Target, a high-potential iron-sulfur protein from Betaproteobacteria: MPVSRRRFMIIAASVASTTVLSTESRADAPLLPVTDPTAQALGYTEDASKVDKSKFARYQAGQTCANCQLYSGKPGAATGPCATYGGKLVYAKGWCNAYVKKA

Starting design, an 89-residue minibinder: PSRRDRRIMRRLRRLLKKAAKAVGSRRKLLRYIKRMKRLAKRMSKKNKLYPNMYGPLVSMEVLIKMGMMSKKTRRIMARALREMRAALA

A model of the two together, with the target as the first chain:
């Protein structure tokens, strides 16, 4: 799929505008616990290969936090902030039912 | 589904229609999304429609709060809201 027209990435701009470049303040965000009530409600899993497809009909193979519009971790990083969880860190290989495909 | 769930689903169907028509107004759309999100949370967690309503509402709320309201994004949200409404039929 070629590049989409979703260039207004406000969450990425928000993270960047909070001067994350030389500081690790965003990296100090807590890791999202799988016991978090919102994470449970959205079926968050640290490994997308373990998604229960019978419960989450919107899931398609290949969807991960790493390619989600709401994720703002750096390419290649194991974790990164997710806007869905107020900036808490999610695993790049994870998934939840708030997934929105990135461009 | 329970009698309570059927009442919630009827209200969601009405609100989804209104929200799809309101995508041109960030404030109106966000109000509808928040109301529908709270309403969907009251559905039985065993109802298979619950995750299919709650998840997309959460993602749309986050997108709106992030200011992602381009004309194309608004049209994509309107389509999603209409599809969610159809799923409740």
């Amino acid at each position: 799929m070629p590049v989409s027209r979703r260039r207004f990435m406000i969450i990425a701009a928000s993270v960047a505008s909070t001067t994350v470049l030389s500081t690790e303040s965003r990296a100090d965000a807590p890791l999202l616990p799988v016991t978090d009530p919102t994470a449970q409600a959205l079926g968050y899993t640290e490994d997308a290969s373990k998604v229960d497809k019978s419960k989450f009909a919107r899931y398609q193979a290949g969807q991960t936090c790493a390619n989600c519009q709401l994720y703002s971790g750096k390419p290649g990083a194991a974790t990164g902030p997710c806007a869905t969880y107020g900036g808490k860190l999610v695993y790049a290989k994870g998934w939840c039912n708030a997934y929105v495909k990135k461009a | 589904p329970s009698r309570r769930d059927r009442r919630i689903m009827r209200r969601l169907r009405r609100l989804l229609k209104k929200a799809a028509k309101a995508v041109g107004s960030r404030r109106k759309l966000l109000r509808y999304i928040k109301r529908m999100k709270r309403l969907a949370k009251r559905m039985s967690k065993k109802n298979k429609l619950y995750p299919n309503m709650y998840g997309p509402l959460v993602s749309m709320e986050v997108l709106i709060k992030m200011g992602m309201m381009s004309k194309k994004t608004r049209r994509i949200m309107a389509r999603a809201l209409r599809e969610m409404r159809a799923a409740l039929a």

The site consisted mostly of target loops, with a helical patch at A41 and L42. The binder's third helix lay across it, meeting that patch, F56 and R58, and a largely nonpolar surface around L70, A83, A98 and V100. All structures were computed, and every statement about binding is a prediction from a modelled interface rather than a measurement. Each variant was compared with its parent, the best design up to that point.

## Variant 1: V62->T and A80->W

With V62->T and A80->W introduced together, predicted binding became much tighter. In the binder's third helix, T62 kept valine's contacts with target L70 and A83 but not with T84. In the fourth helix, W80 reached target V100, where alanine had made no lasting contact. The large ring plausibly buried more nonpolar surface, although this variant could not separate the two replacements. Both were carried forward.

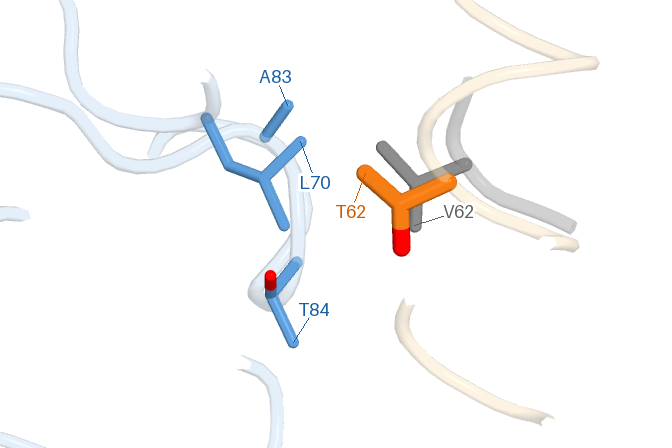
V62->T beside target L70, A83 and T84, with the old side chain in gray, the new one in orange and target residues in blue. Here and below, any dashes link polar atoms that lie close in one sampled model; the text counts only contacts that most of the models share.

## Variant 2: I76->R

Edited by I76->R, the binder was predicted to bind more strongly. Isoleucine at this fourth-helix position had no stable partner on the target, whereas arginine hydrogen-bonded to the backbone of target K101. Its length and hydrogen-bond donors probably made that possible. R76 was kept.

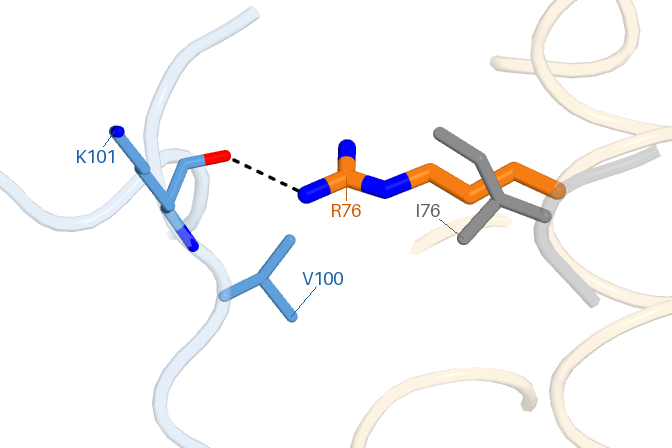
I76->R with target V100 and K101.

## Variant 3: R76->Y

Swapping in R76->Y left a much weaker predicted binder. The hydrogen bond to the backbone of target K101 disappeared, and tyrosine found no consistent contact in exchange. Its rigid ring apparently could not place a donor where flexible arginine had. The parent retained R76.

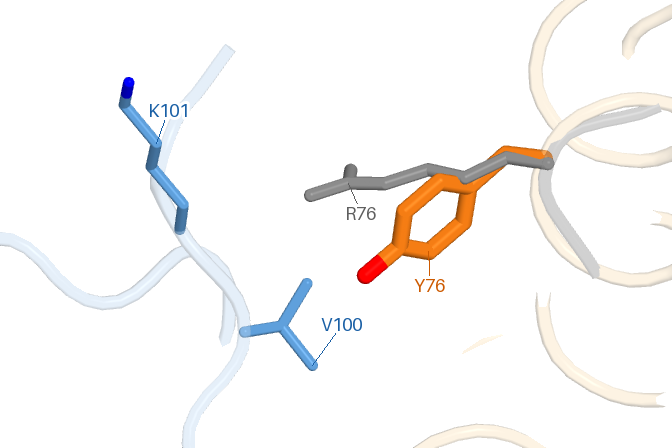
R76->Y with target V100 and K101.

## Variant 4: S59->A

Owing to S59->A, the modelled complex weakened. In the parent, this third-helix serine rested against target A98 and hydrogen-bonded to its backbone. Alanine preserved the packing but had no hydroxyl to make the bond, which likely accounted for the loss. S59 stayed.

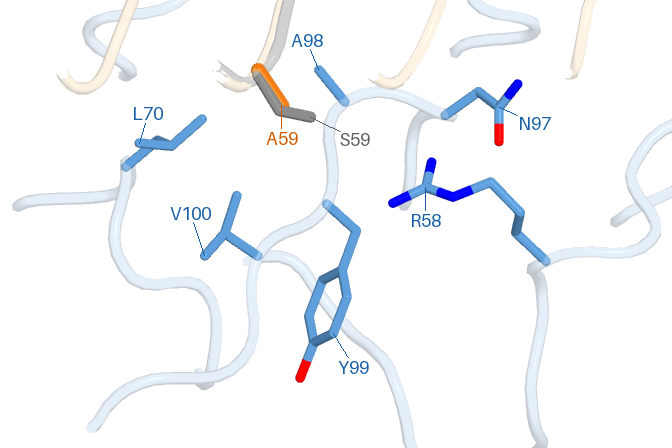
S59->A among target R58, L70 and N97 through V100.

## Variant 5: G55->N and S59->Y

When G55->N and S59->Y were introduced, predicted binding became much looser. Binder G55 had lightly brushed target L42, R58, N97 and A98, while S59, a helical turn away, bonded to the A98 backbone. The variant could not be placed reliably on the target, so its contacts were unknown. Crowding by the larger side chains was plausible, but neither could be blamed alone, and neither was kept.

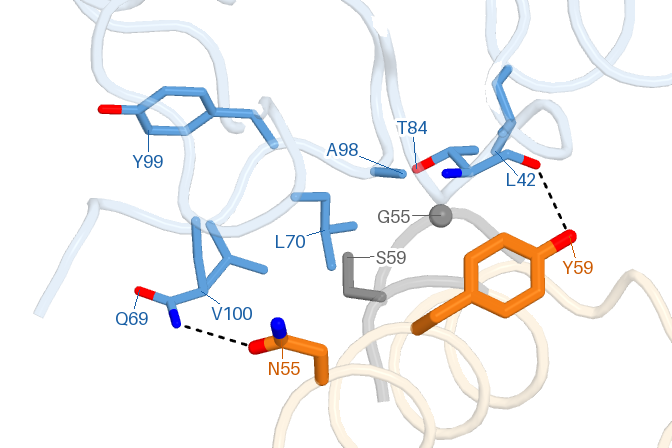
S59->Y and G55->N with target residues including L42, L70 and A98.

## Variant 6: N52->D

After N52->D, the binder was expected to hold the target more strongly. N52, in the third helix, had only grazed target A57, R58 and N97, and aspartate grazed just A57. These contacts did not explain the gain, though a negative charge may have suited the nearby target K55 and R58. D52 joined the parent.

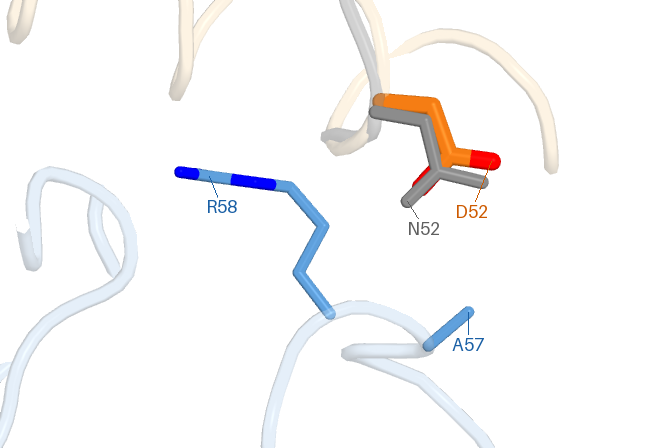
N52->D beside target A57 and R58.

## Variant 7: P56->E

The replacement P56->E made for a weaker binder in the prediction. Glutamate lay against target R58, as proline had, and added a salt bridge to it. Binder D52 also gained contact with R58 and a hydrogen bond to target N97, but S59 lost its bond to the target A98 backbone. The new polar contacts may not have repaid that loss and the loss of proline's rigidity in the third helix. P56 was retained.

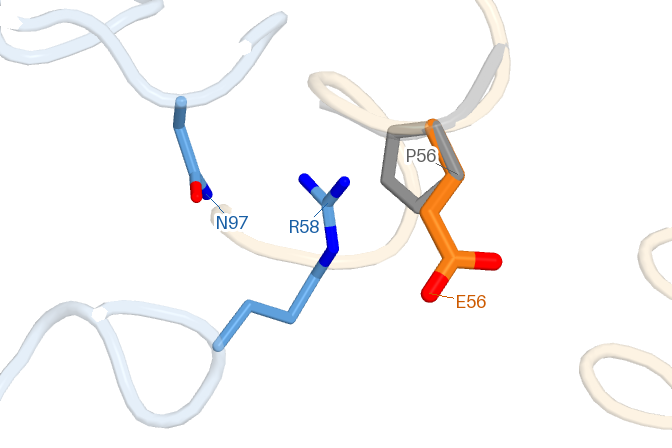
P56->E with target R58 and N97.

## Variant 8: P56->Y

With P56->Y, the modelled complex stayed about as stable as before. Tyrosine took over the packing against target R58, suggesting that another ring could stand in for proline. Binder P51 gained contact with target K55, and D52 settled against target A57 and hydrogen-bonded to its backbone. These additions brought no clear advantage, so the parent was unchanged.

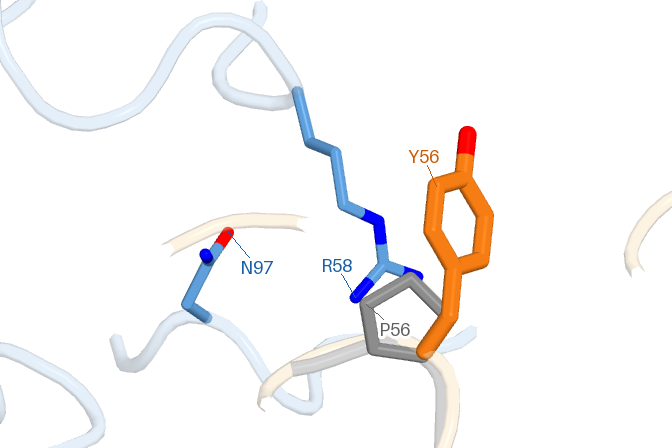
P56->Y with target R58 and N97.

## Variant 9: L63->V

Introducing L63->V gave much looser predicted binding. Leucine had reached from the third helix to both target L70 and V100, while the shorter valine only skimmed L70. Binder V58 lost target A98 and binder M66 lost target L70, although W80 picked up target R58. Valine probably left the nonpolar center underfilled, and it was not kept.

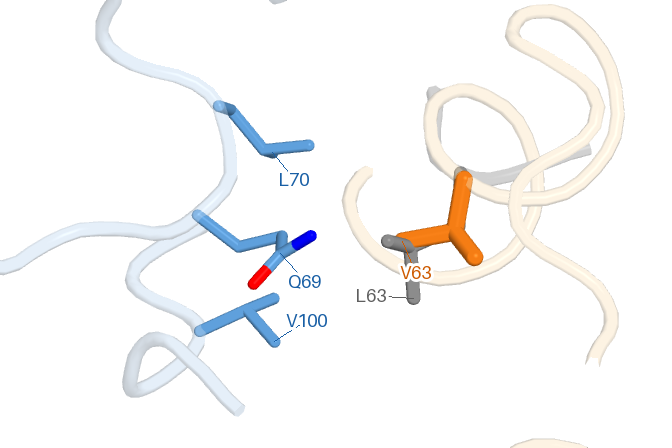
L63->V facing target Q69, L70 and V100.

## Variant 10: D52->N and W80->A

Edited by D52->N and W80->A, the binder was predicted to bind far less strongly. N52 made only glancing contacts with target K55 through R58 and N97. A80 no longer reached target V100, and binder M66 lost target L70. Because the exchange at position 52 alone had a smaller effect in variant 6, the size of this drop suggested that W80 mattered too. The parent kept D52 and W80.

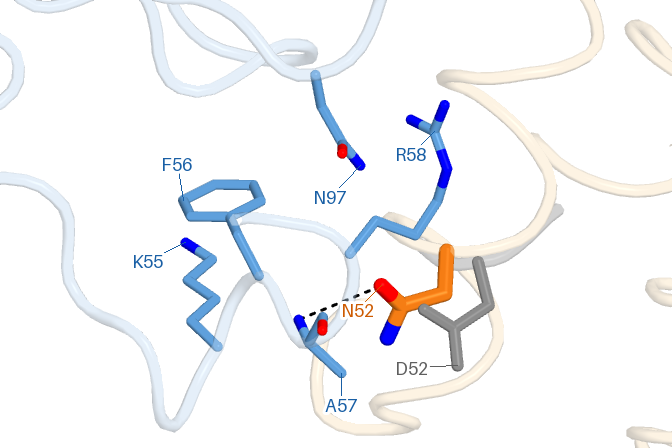
D52->N with target K55 through R58 and N97.

## Variant 11: P56->Q

Swapping in P56->Q left the design a weaker predicted binder. Glutamine still lay against target R58, and binder D52 gained contact with R58 and a hydrogen bond to target N97, so the contacts did not account for the decline. Taken with glutamate and tyrosine, the result suggested that this position preferred a ring to a flexible polar chain. P56 stayed.

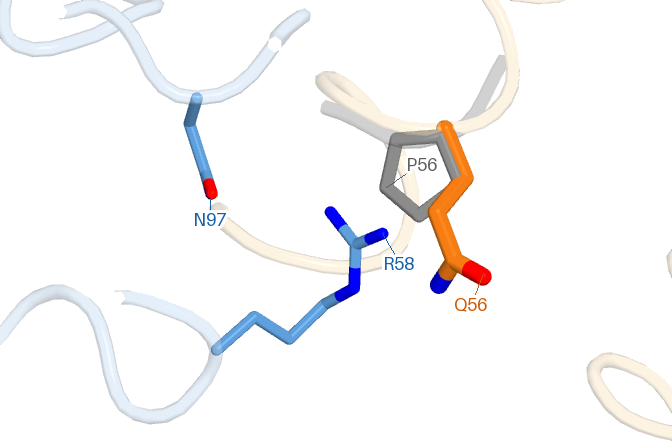
P56->Q with target R58 and N97.

## Variant 12: Y54->S

Owing to Y54->S, the computed complex weakened. The third-helix tyrosine had covered A41 and L42 on the target's helical patch, whereas serine made no persistent contact. It was presumably too small and polar for that surface, and it was not carried forward.

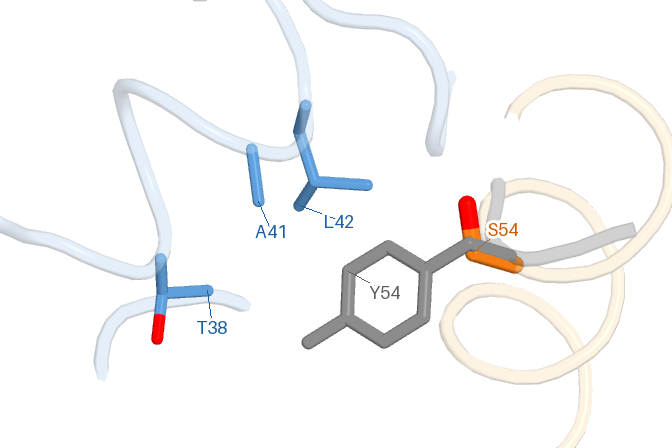
Y54->S beside target T38, A41 and L42.

## Variant 13: S59->H

Once S59->H was introduced, predicted binding was much looser. Histidine kept the packing and backbone hydrogen bond at target A98, added a hydrogen bond to Q69, and touched L70 and V100. However, binder V58, L63 and M66 lost their contacts with target A98, V100 and L70, respectively. The bulkier residue seemed to make its contacts at its neighbors' expense. The parent retained S59.

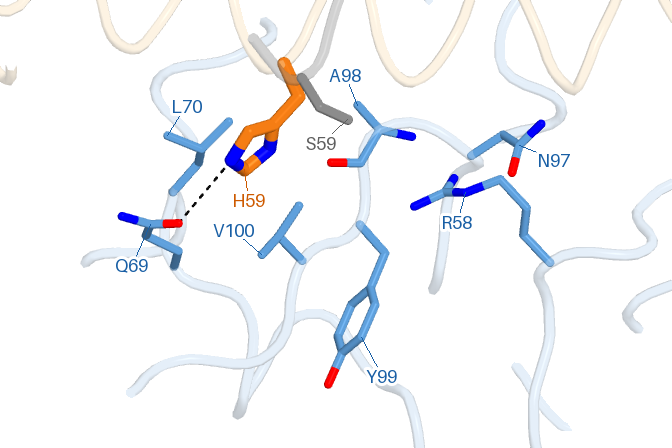
S59->H among target residues including Q69, L70, A98 and V100.

## Variant 14: V58->L

Carrying V58->L, the binder was expected to bind far less strongly. Valine in the third helix had touched both target L42 and A98, while leucine held only L42. Both side chains are nonpolar, so the likely difference was shape, with compact valine fitting better between the two target residues. V58 stayed.

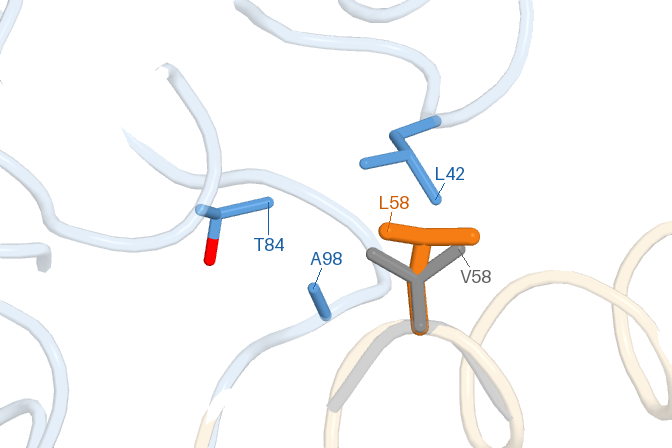
V58->L with target L42, T84 and A98, the old binder overlaid on the new pose.

## Variant 15: Y54->F and G55->I

Swapping in Y54->F and G55->I produced a much weaker predicted binder. In the parent, Y54 covered target A41 and L42, and G55 sat close to target L42, R58, N97 and A98. No dependable binding pose emerged for the variant. Phenylalanine removed only a hydroxyl, while isoleucine added bulk near the target, so crowding at position 55 was a reasonable but unisolated explanation. Neither replacement was kept.

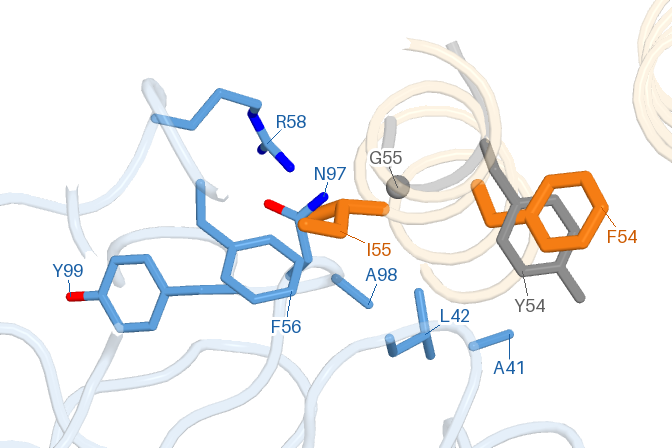
G55->I and Y54->F overlaid on the parent's pose, with target residues including A41, L42, R58, N97 and A98.

## Variant 16: L63->F

As a result of L63->F, the modelled complex weakened. Phenylalanine maintained contact with target L70 and V100 and added Q69, but binder V58 and S59 stopped packing against target A98, and M66 lost target L70. The ring probably displaced its neighbors, making leucine a better fit than either the larger or the smaller residue tried. L63 was retained.

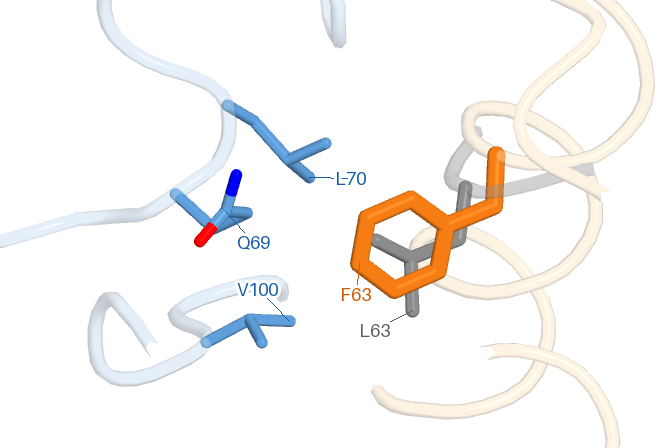
L63->F facing target Q69, L70 and V100.

## The best design and what the target favored

Variant 6 ranked best overall. It carried N52->D, V62->T, I76->R and A80->W, and was predicted to bind far better than the starting design, with a confidently modelled interface.

Its sequence: PSRRDRRIMRRLRRLLKKAAKAVGSRRKLLRYIKRMKRLAKRMSKKNKLYPDMYGPLVSMETLIKMGMMSKKTRRRMARWLREMRAALA

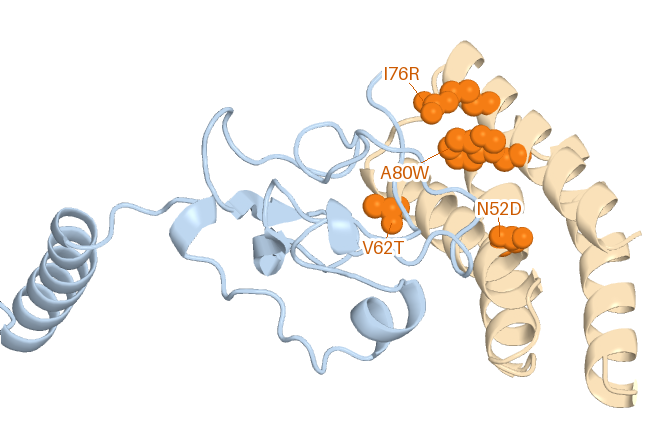
The whole final complex, with the target in pale blue, the binder in pale orange and side chains that differ from the start as orange spheres.

The predictions favored a closely fitted third helix with side chains of the right size. Binder V58 met target L42 and A98, L63 spanned target L70 and V100, and the small hydroxyl side chain of S59 bonded to the target A98 backbone. Around them, aromatic Y54 covered target A41 and L42, and proline or tyrosine at position 56 lay against target R58. Binder P51, T62, M66 and M68 also made contacts, but their individual contributions were not tested.

Beyond that core, the predictions favored aspartate at binder position 52, probably a large aromatic residue at 80, and arginine at 76, although its bond to target K101 was not a steady feature of the final model. They disfavored shortening Y54 or L63, removing the S59 hydroxyl, placing flexible polar chains at 56, and adding bulk at 58, 59 or 63. Glycine remained the safer choice at 55, on the evidence of paired replacements only. Extra contacts at one position generally did not improve predicted binding when they cost neighboring residues their own.